Substitutions in a minibinder against a Kickxellaceae thiamine-binding protein domain-containing protein

Target sequence: MYVSGEIQIVPIGADVSFTRYIAKVKTILDASGLQHTMHDSGTNFQGDFALVTRVTEECMQSVMDNGAPRVLCYLKLGARTDKEYAKELPAAEKVKKYLDQQQQEQ

Starting binder: HEEEEEDDRSVIVLVFQEIKELFEAVREAFKENGDDVEEIIDIIEYYIDKIPHRPGVPVAFNYELDDDGELTFYIVIDVDSFEDEN

This is the structural model for those sequences.
């Protein structure tokens, strides 16, 4: 199942800087092969649901492994669900790709 | 019949598996009754109630269904090592 959206990882209650945790999140995203664009408020992505699931788990686990007692994940997940999805996928995908390209040009 | 290791990673994976099942159920409902928005909402609400609120992995769920049939979930996963051991 192909999905797109945005992920934000927020460490809570840690003594170390937010930048340390975000650097680890970026390393995981870069290594994963997930199409993504990191920005000031989080990361826009698109890809296979199983890959997004694995990346999200790894990011949250990394934050906890590095000493954060609490982690929030704000996740926006979009997928096509109507019965016309396959017939109209090119048009819907074009809109999503156009929006994603605008985020990359930021 | 699978055995699952109990750790934070396993709980996160279980939450996402429920989200996947929700997407699949909504897709199936669209196939049967493609324009029945009330049925789609009922299915979404049913699965949201089933998403586990396990100690240490609270999940909050909101959603949008747009005019083009795109379903978007807004999810907050809150993993807190302060979960009550008592």

The binder's second strand paired with the target's sheet through backbone hydrogen bonds, from target Val71 to Thr81. Its first helix lay across a largely hydrophobic surface that included target Phe49, Met60 and Leu75. All structures, and all judgments of stronger, weaker or unchanged binding, were computed rather than measured. Residues below are the binder's unless marked as the target's.

1. Our model suggested that Arg27 to Ala, Gly34 to Asn and Leu71 to Val together had little effect on target recognition. Leu71 had packed against target Thr81 and made a backbone hydrogen bond to target Ala79, whereas valine only grazed the strand. Positions 27 and 34 held no firm contact before or after. The starting design was kept.

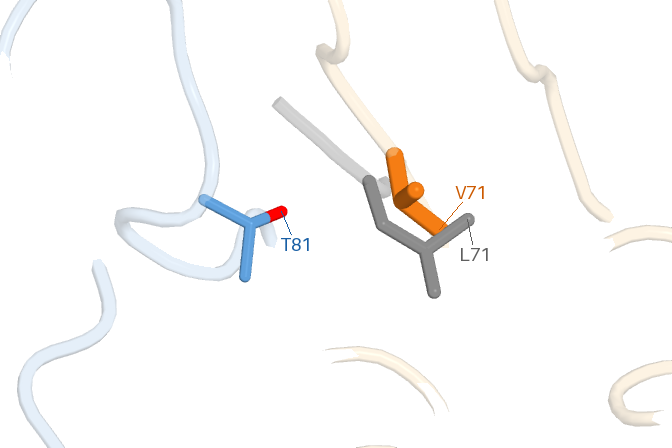
Leu71 to Val near target Thr81, with the old side chain gray, the new one orange and the target blue. Only one of the repeated predictions is pictured each time, with dashes for its possible hydrogen bonds; the description keeps to bonds found in a majority of the models.

2. The mutant with Arg27 to Gln and Leu65 to Arg was predicted to bind about as tightly as the starting design, which stayed. Gln27 settled against target Met1, which arginine had only brushed, perhaps offsetting packing lost elsewhere along the helix. Position 65 remained outside the interface.

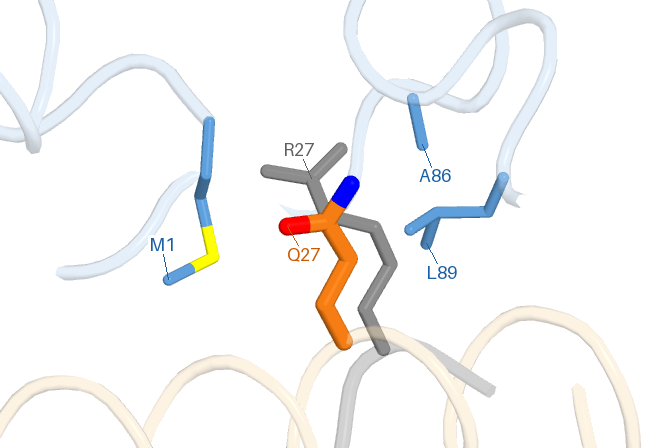
Arg27 to Gln with target Met1, Ala86 and Leu89.

3. For Phe23 to His with Phe30 to Ala, the computed result was a loss of binding. Phe23 had covered target Met1, Phe49, Leu77 and Ala79, and Phe30 target Thr81 and Asp82. Neither replacement held a contact, and the binder shifted. The more polar histidine probably suited that hydrophobic patch poorly.

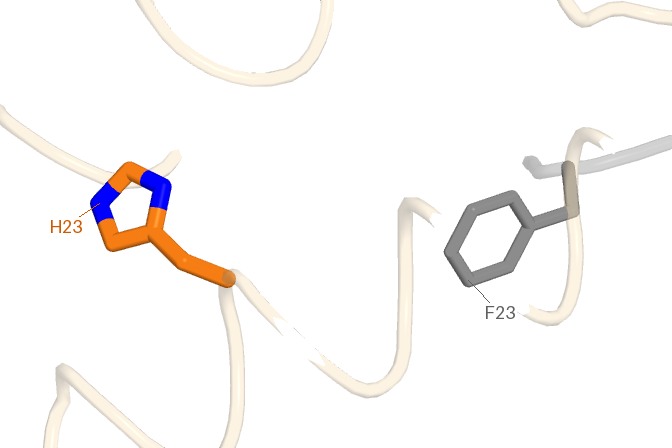
Phe23 to His, with no target residue near enough to draw.

4. Bottom line on Glu70 to Asp with Asp78 to Glu: predicted binding was essentially unaffected. Both substitutions preserved negative charge beside an arginine. Asp70 added a salt bridge to target Arg80, and Glu78 retained the one to target Arg70. Neither was carried forward.

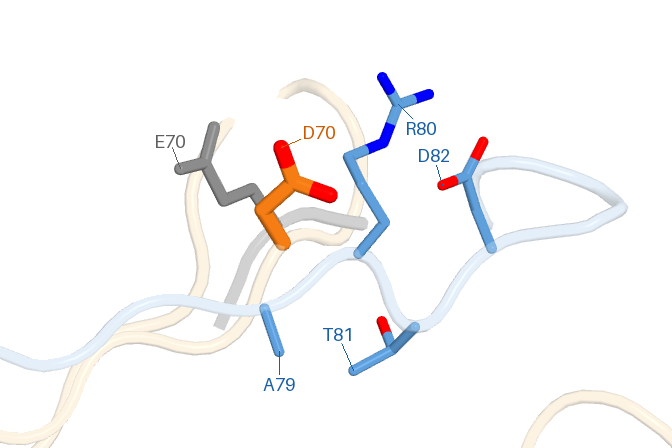
Glu70 to Asp beside target Ala79 through Asp82.

5. Modelling suggested that Ile77 to Thr with Asp78 to Asn hindered recognition. Thr77 still met target Met60 and paired with target Cys73, but offered less nonpolar surface. Neutral Asn78 lost the salt bridge to target Arg70 and the packing against target Leu72. Either change could have been responsible.

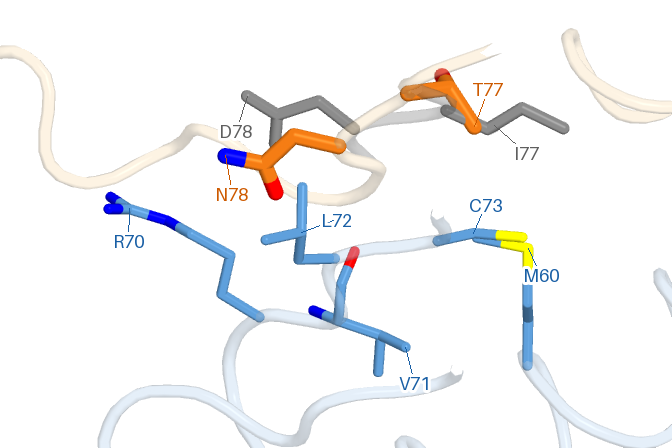
Ile77 to Thr and Asp78 to Asn with target Met60 and Arg70 through Cys73.

6. The mutant with Phe16 to Glu, Asp68 to Glu and Leu71 to Lys was expected to bind less tightly than the starting design. Glu16 hydrogen-bonded to target Thr53 but gave up target Thr56 and Leu75, Lys71 lost its pairing with target Ala79, and the binder moved. Putting charges in place of hydrophobic side chains plausibly outweighed Glu68's new salt bridge to target Lys83.

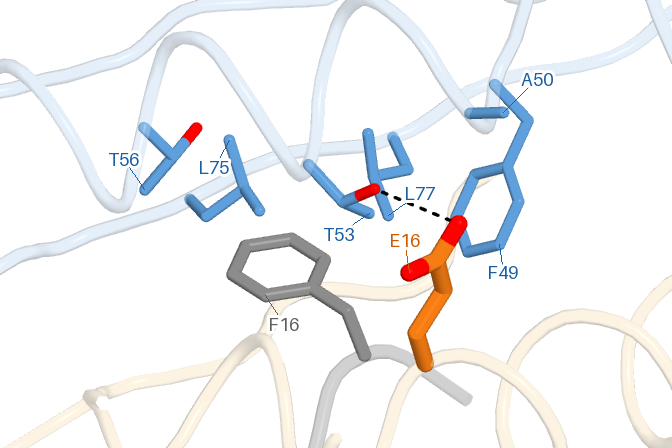
Phe16 to Glu among target Phe49, Thr53, Thr56 and Leu75.

7. For Arg27 to Val with Ser81 to Tyr, computed binding was roughly level with the starting design, which was retained. Tyr81 reached target Met64 and kept the backbone pairing with target Pro69, but lost serine's side-chain hydrogen bond there. Val27 made no lasting contact.

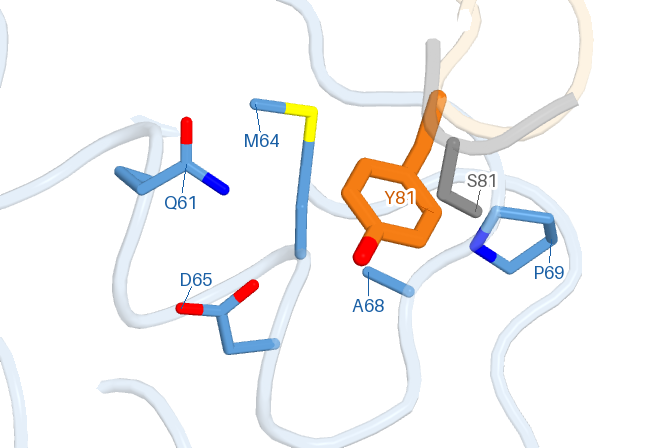
Ser81 to Tyr near target Met64, Ala68 and Pro69.

8. Bottom line on Phe23 to Pro with Phe30 to Ala: poorer predicted binding. The contacts of both rings vanished again, and the binder shifted, with Ile12 and Val13 leaving target Glu57. Proline may also have distorted the helix, though the histidine mutant had suffered without it.

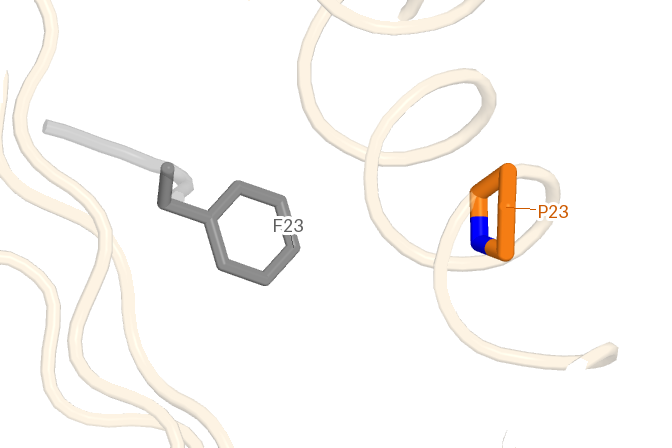
Phe23 to Pro, with no target residue close enough to show.

9. Our model suggested that Ile12 to Ala, Phe73 to Trp and Ser81 to Glu together weakened recognition. Ala12 lost isoleucine's packing against target Glu57 and Met60, Trp73 added contacts with target Phe49 and Leu77, and Glu81 stayed paired with target Pro69. The redistributed bulk may explain why the binder shifted and Phe16 left target Thr53 and Leu75.

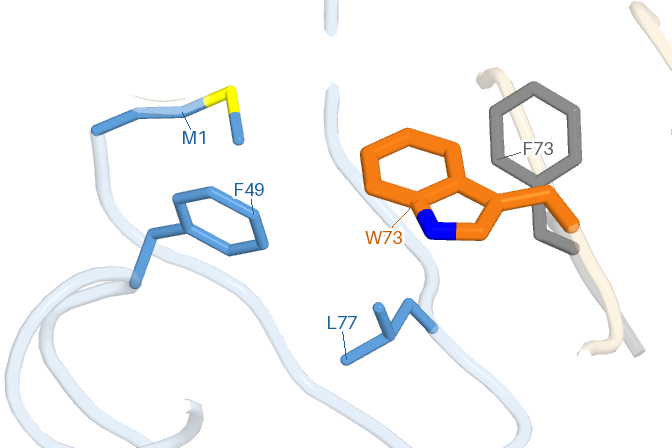
Phe73 to Trp with target Met1, Phe49 and Leu77.

10. The mutant with Asp8 to Asn and Lys20 to Met was modelled to bind about as tightly as the starting design and was set aside. Asn8 engaged target Met64 more firmly, while the binder shifted and Gly69 lost its backbone pairing with target Thr81. Met20 rested on target Phe49 as lysine had, suggesting that this contact needed no charge.

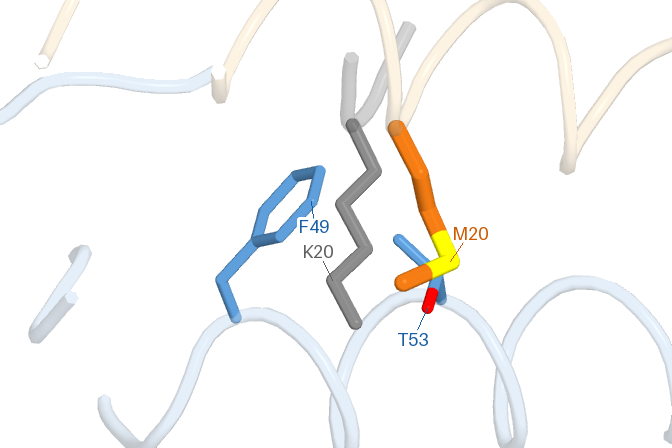
Lys20 to Met beside target Phe49 and Thr53.

11. For Phe16 to Ser with Leu71 to Pro, the result was a large loss of predicted binding. The mutant could not be placed reliably, so any explanation is inference. Serine removed the ring that had lain against target Thr53, Thr56 and Leu75, and proline lacked the backbone NH used in strand pairing.

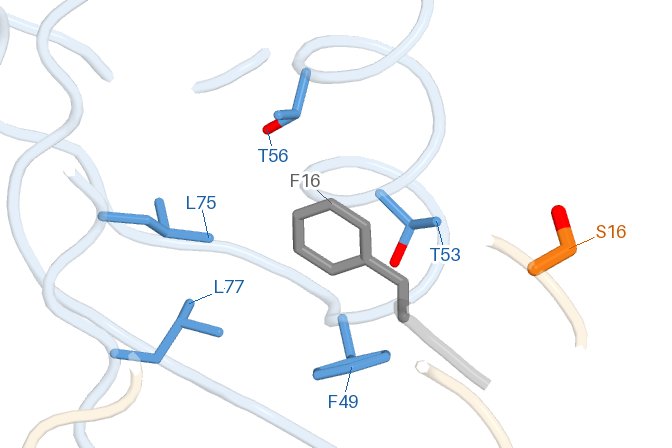
Phe16 to Ser, overlaid on the earlier pose, with target Phe49, Thr53, Thr56 and Leu75.

12. Bottom line on Ile77 to Phe with Val79 to Leu: improved predicted binding. Both kept their backbone hydrogen bonds. Phe77 now packed against target Cys73 as well as Met60, and Leu79 stayed against target Met60 and Met64. The larger side chains probably filled the space between the target's helix and strand better. This became the best design so far.

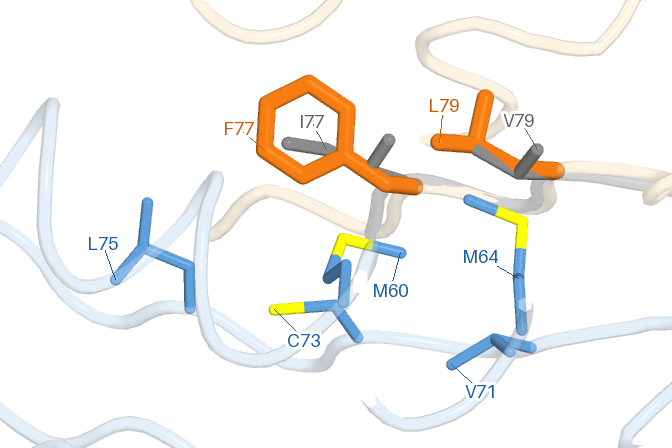
Ile77 to Phe and Val79 to Leu with target Met60, Met64, Val71 and Cys73.

13. Modelling suggested that Arg9 to Met with Phe30 to Lys enhanced recognition. Met9 packed against target Glu57, where arginine had held no contact. Lys30 left target Asp82 but added a hydrogen bond to target Thr81, and Arg27 gained a salt bridge to target Glu84. That polar loop may suit lysine, although the substitutions were not separated. Both were carried forward.

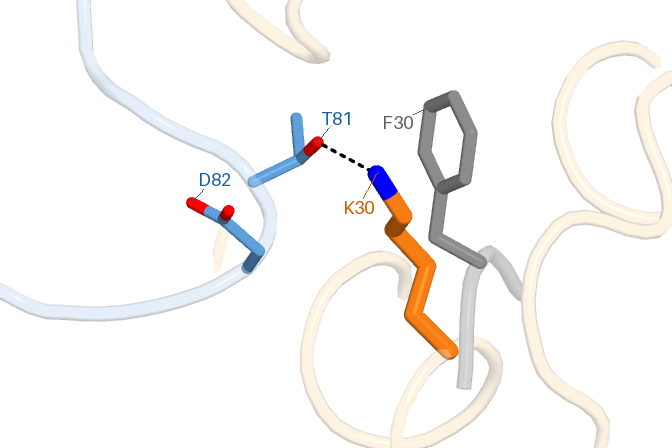
Phe30 to Lys beside target Thr81 and Asp82.

14. The mutant with Lys20 to Glu and Phe73 to Leu was predicted to bind about as tightly as the best design so far and was not adopted. Glu20 still touched target Phe49 despite the charge reversal. Leu73 kept the hydrogen bond to target Leu77, which involved only backbone atoms.

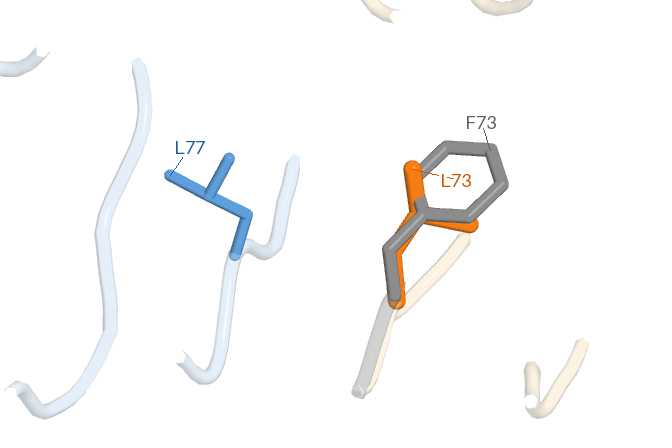
Phe73 to Leu beside target Leu77.

15. For Phe23 to Trp with Phe77 to Asp, computed binding fell far below the best design so far. No dependable structure of the complex emerged. Aspartate would have put a charge against target Met60 and Cys73, a likely penalty, and tryptophan may have crowded target Met1 and Ala79.

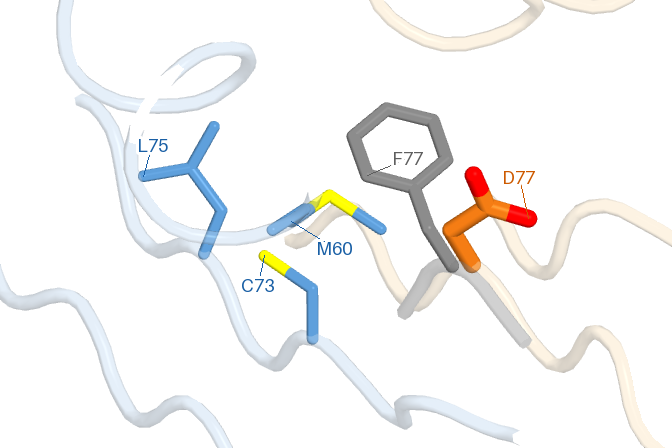
Phe77 to Asp with target Met60, Cys73 and Leu75.

16. Bottom line on Lys20 to Tyr, Val76 to Asn and Phe77 to Tyr: poorer predicted binding. All three kept their partners, and Tyr20 added target Met1, so the contacts did not explain the loss. Added polarity against target Tyr74 and Met60 was one possible cause.

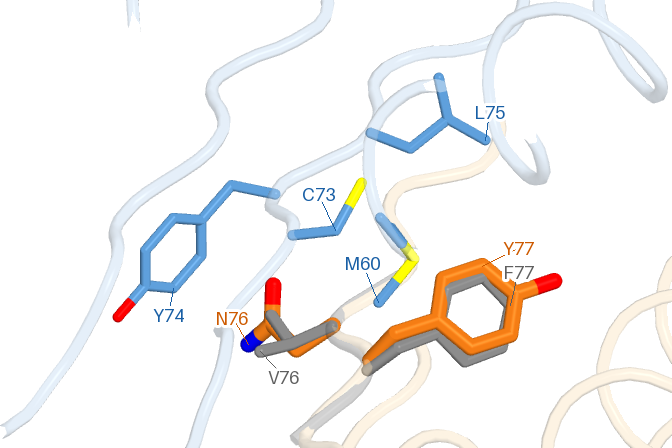
Val76 to Asn and Phe77 to Tyr with target Met60, Cys73, Tyr74 and Leu75.

17. Our model suggested that His1 to Ser, Glu5 to Thr and Ile12 to Val together enhanced recognition. Positions 1 and 5 stayed clear of the target, and Val12 kept its contact with target Met60. Met9 now reached that methionine too, Phe16 reached target Glu57, and Ser81 target Met64. The smaller valine may have let the helix settle, but its effect was not isolated. All three were kept.

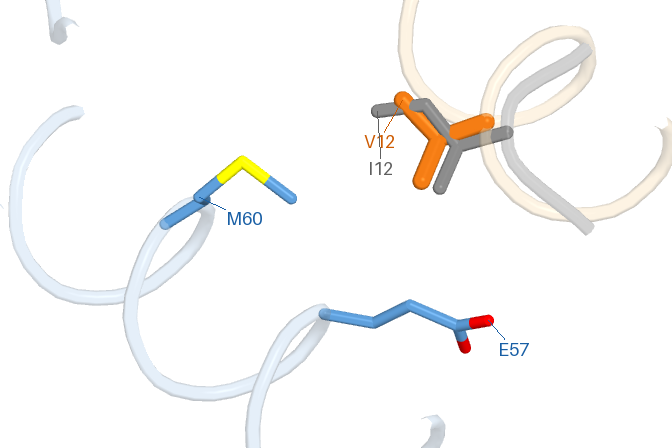
Ile12 to Val near target Glu57 and Met60.

Mutant 17 was the best design overall, predicted to bind far better than the start. It combined the substitutions of mutants 12, 13 and 17.

Final binder: SEEETEDDMSVVVLVFQEIKELFEAVREAKKENGDDVEEIIDIIEYYIDKIPHRPGVPVAFNYELDDDGELTFYIVFDLDSFEDEN

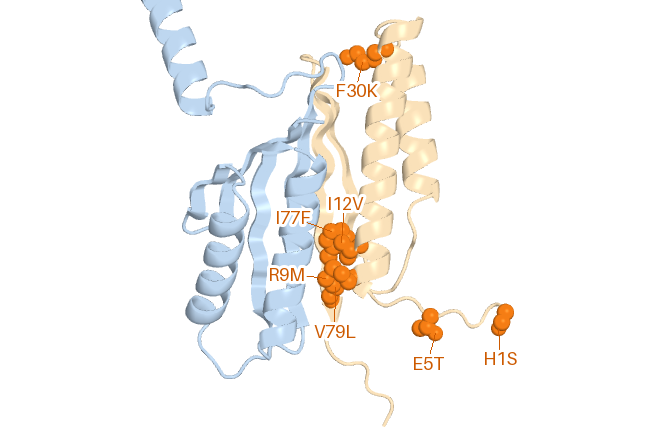
The final complex, with the target pale blue, the binder pale orange and the substituted side chains as orange spheres.

The predictions favored a binder that extends the target's sheet through the backbone of alternate residues from 69 to 81. Along that strand they favored large hydrophobic side chains, Phe77 and Leu79, against the patch around target Met60, and an acid at 78 facing target Arg70. On the helix, the favored design kept Phe16 and Phe23 on nonpolar surface, set Met9 and Val12 against target Met60, and met the target's polar loop with Arg27 and Lys30. Position 20 tolerated varied chemistry.

Although all were tested in combination, the changes to avoid appeared to be polar residues at 16 or 77, replacement of Phe23, loss of the charge at 78, and lysine or proline at 71.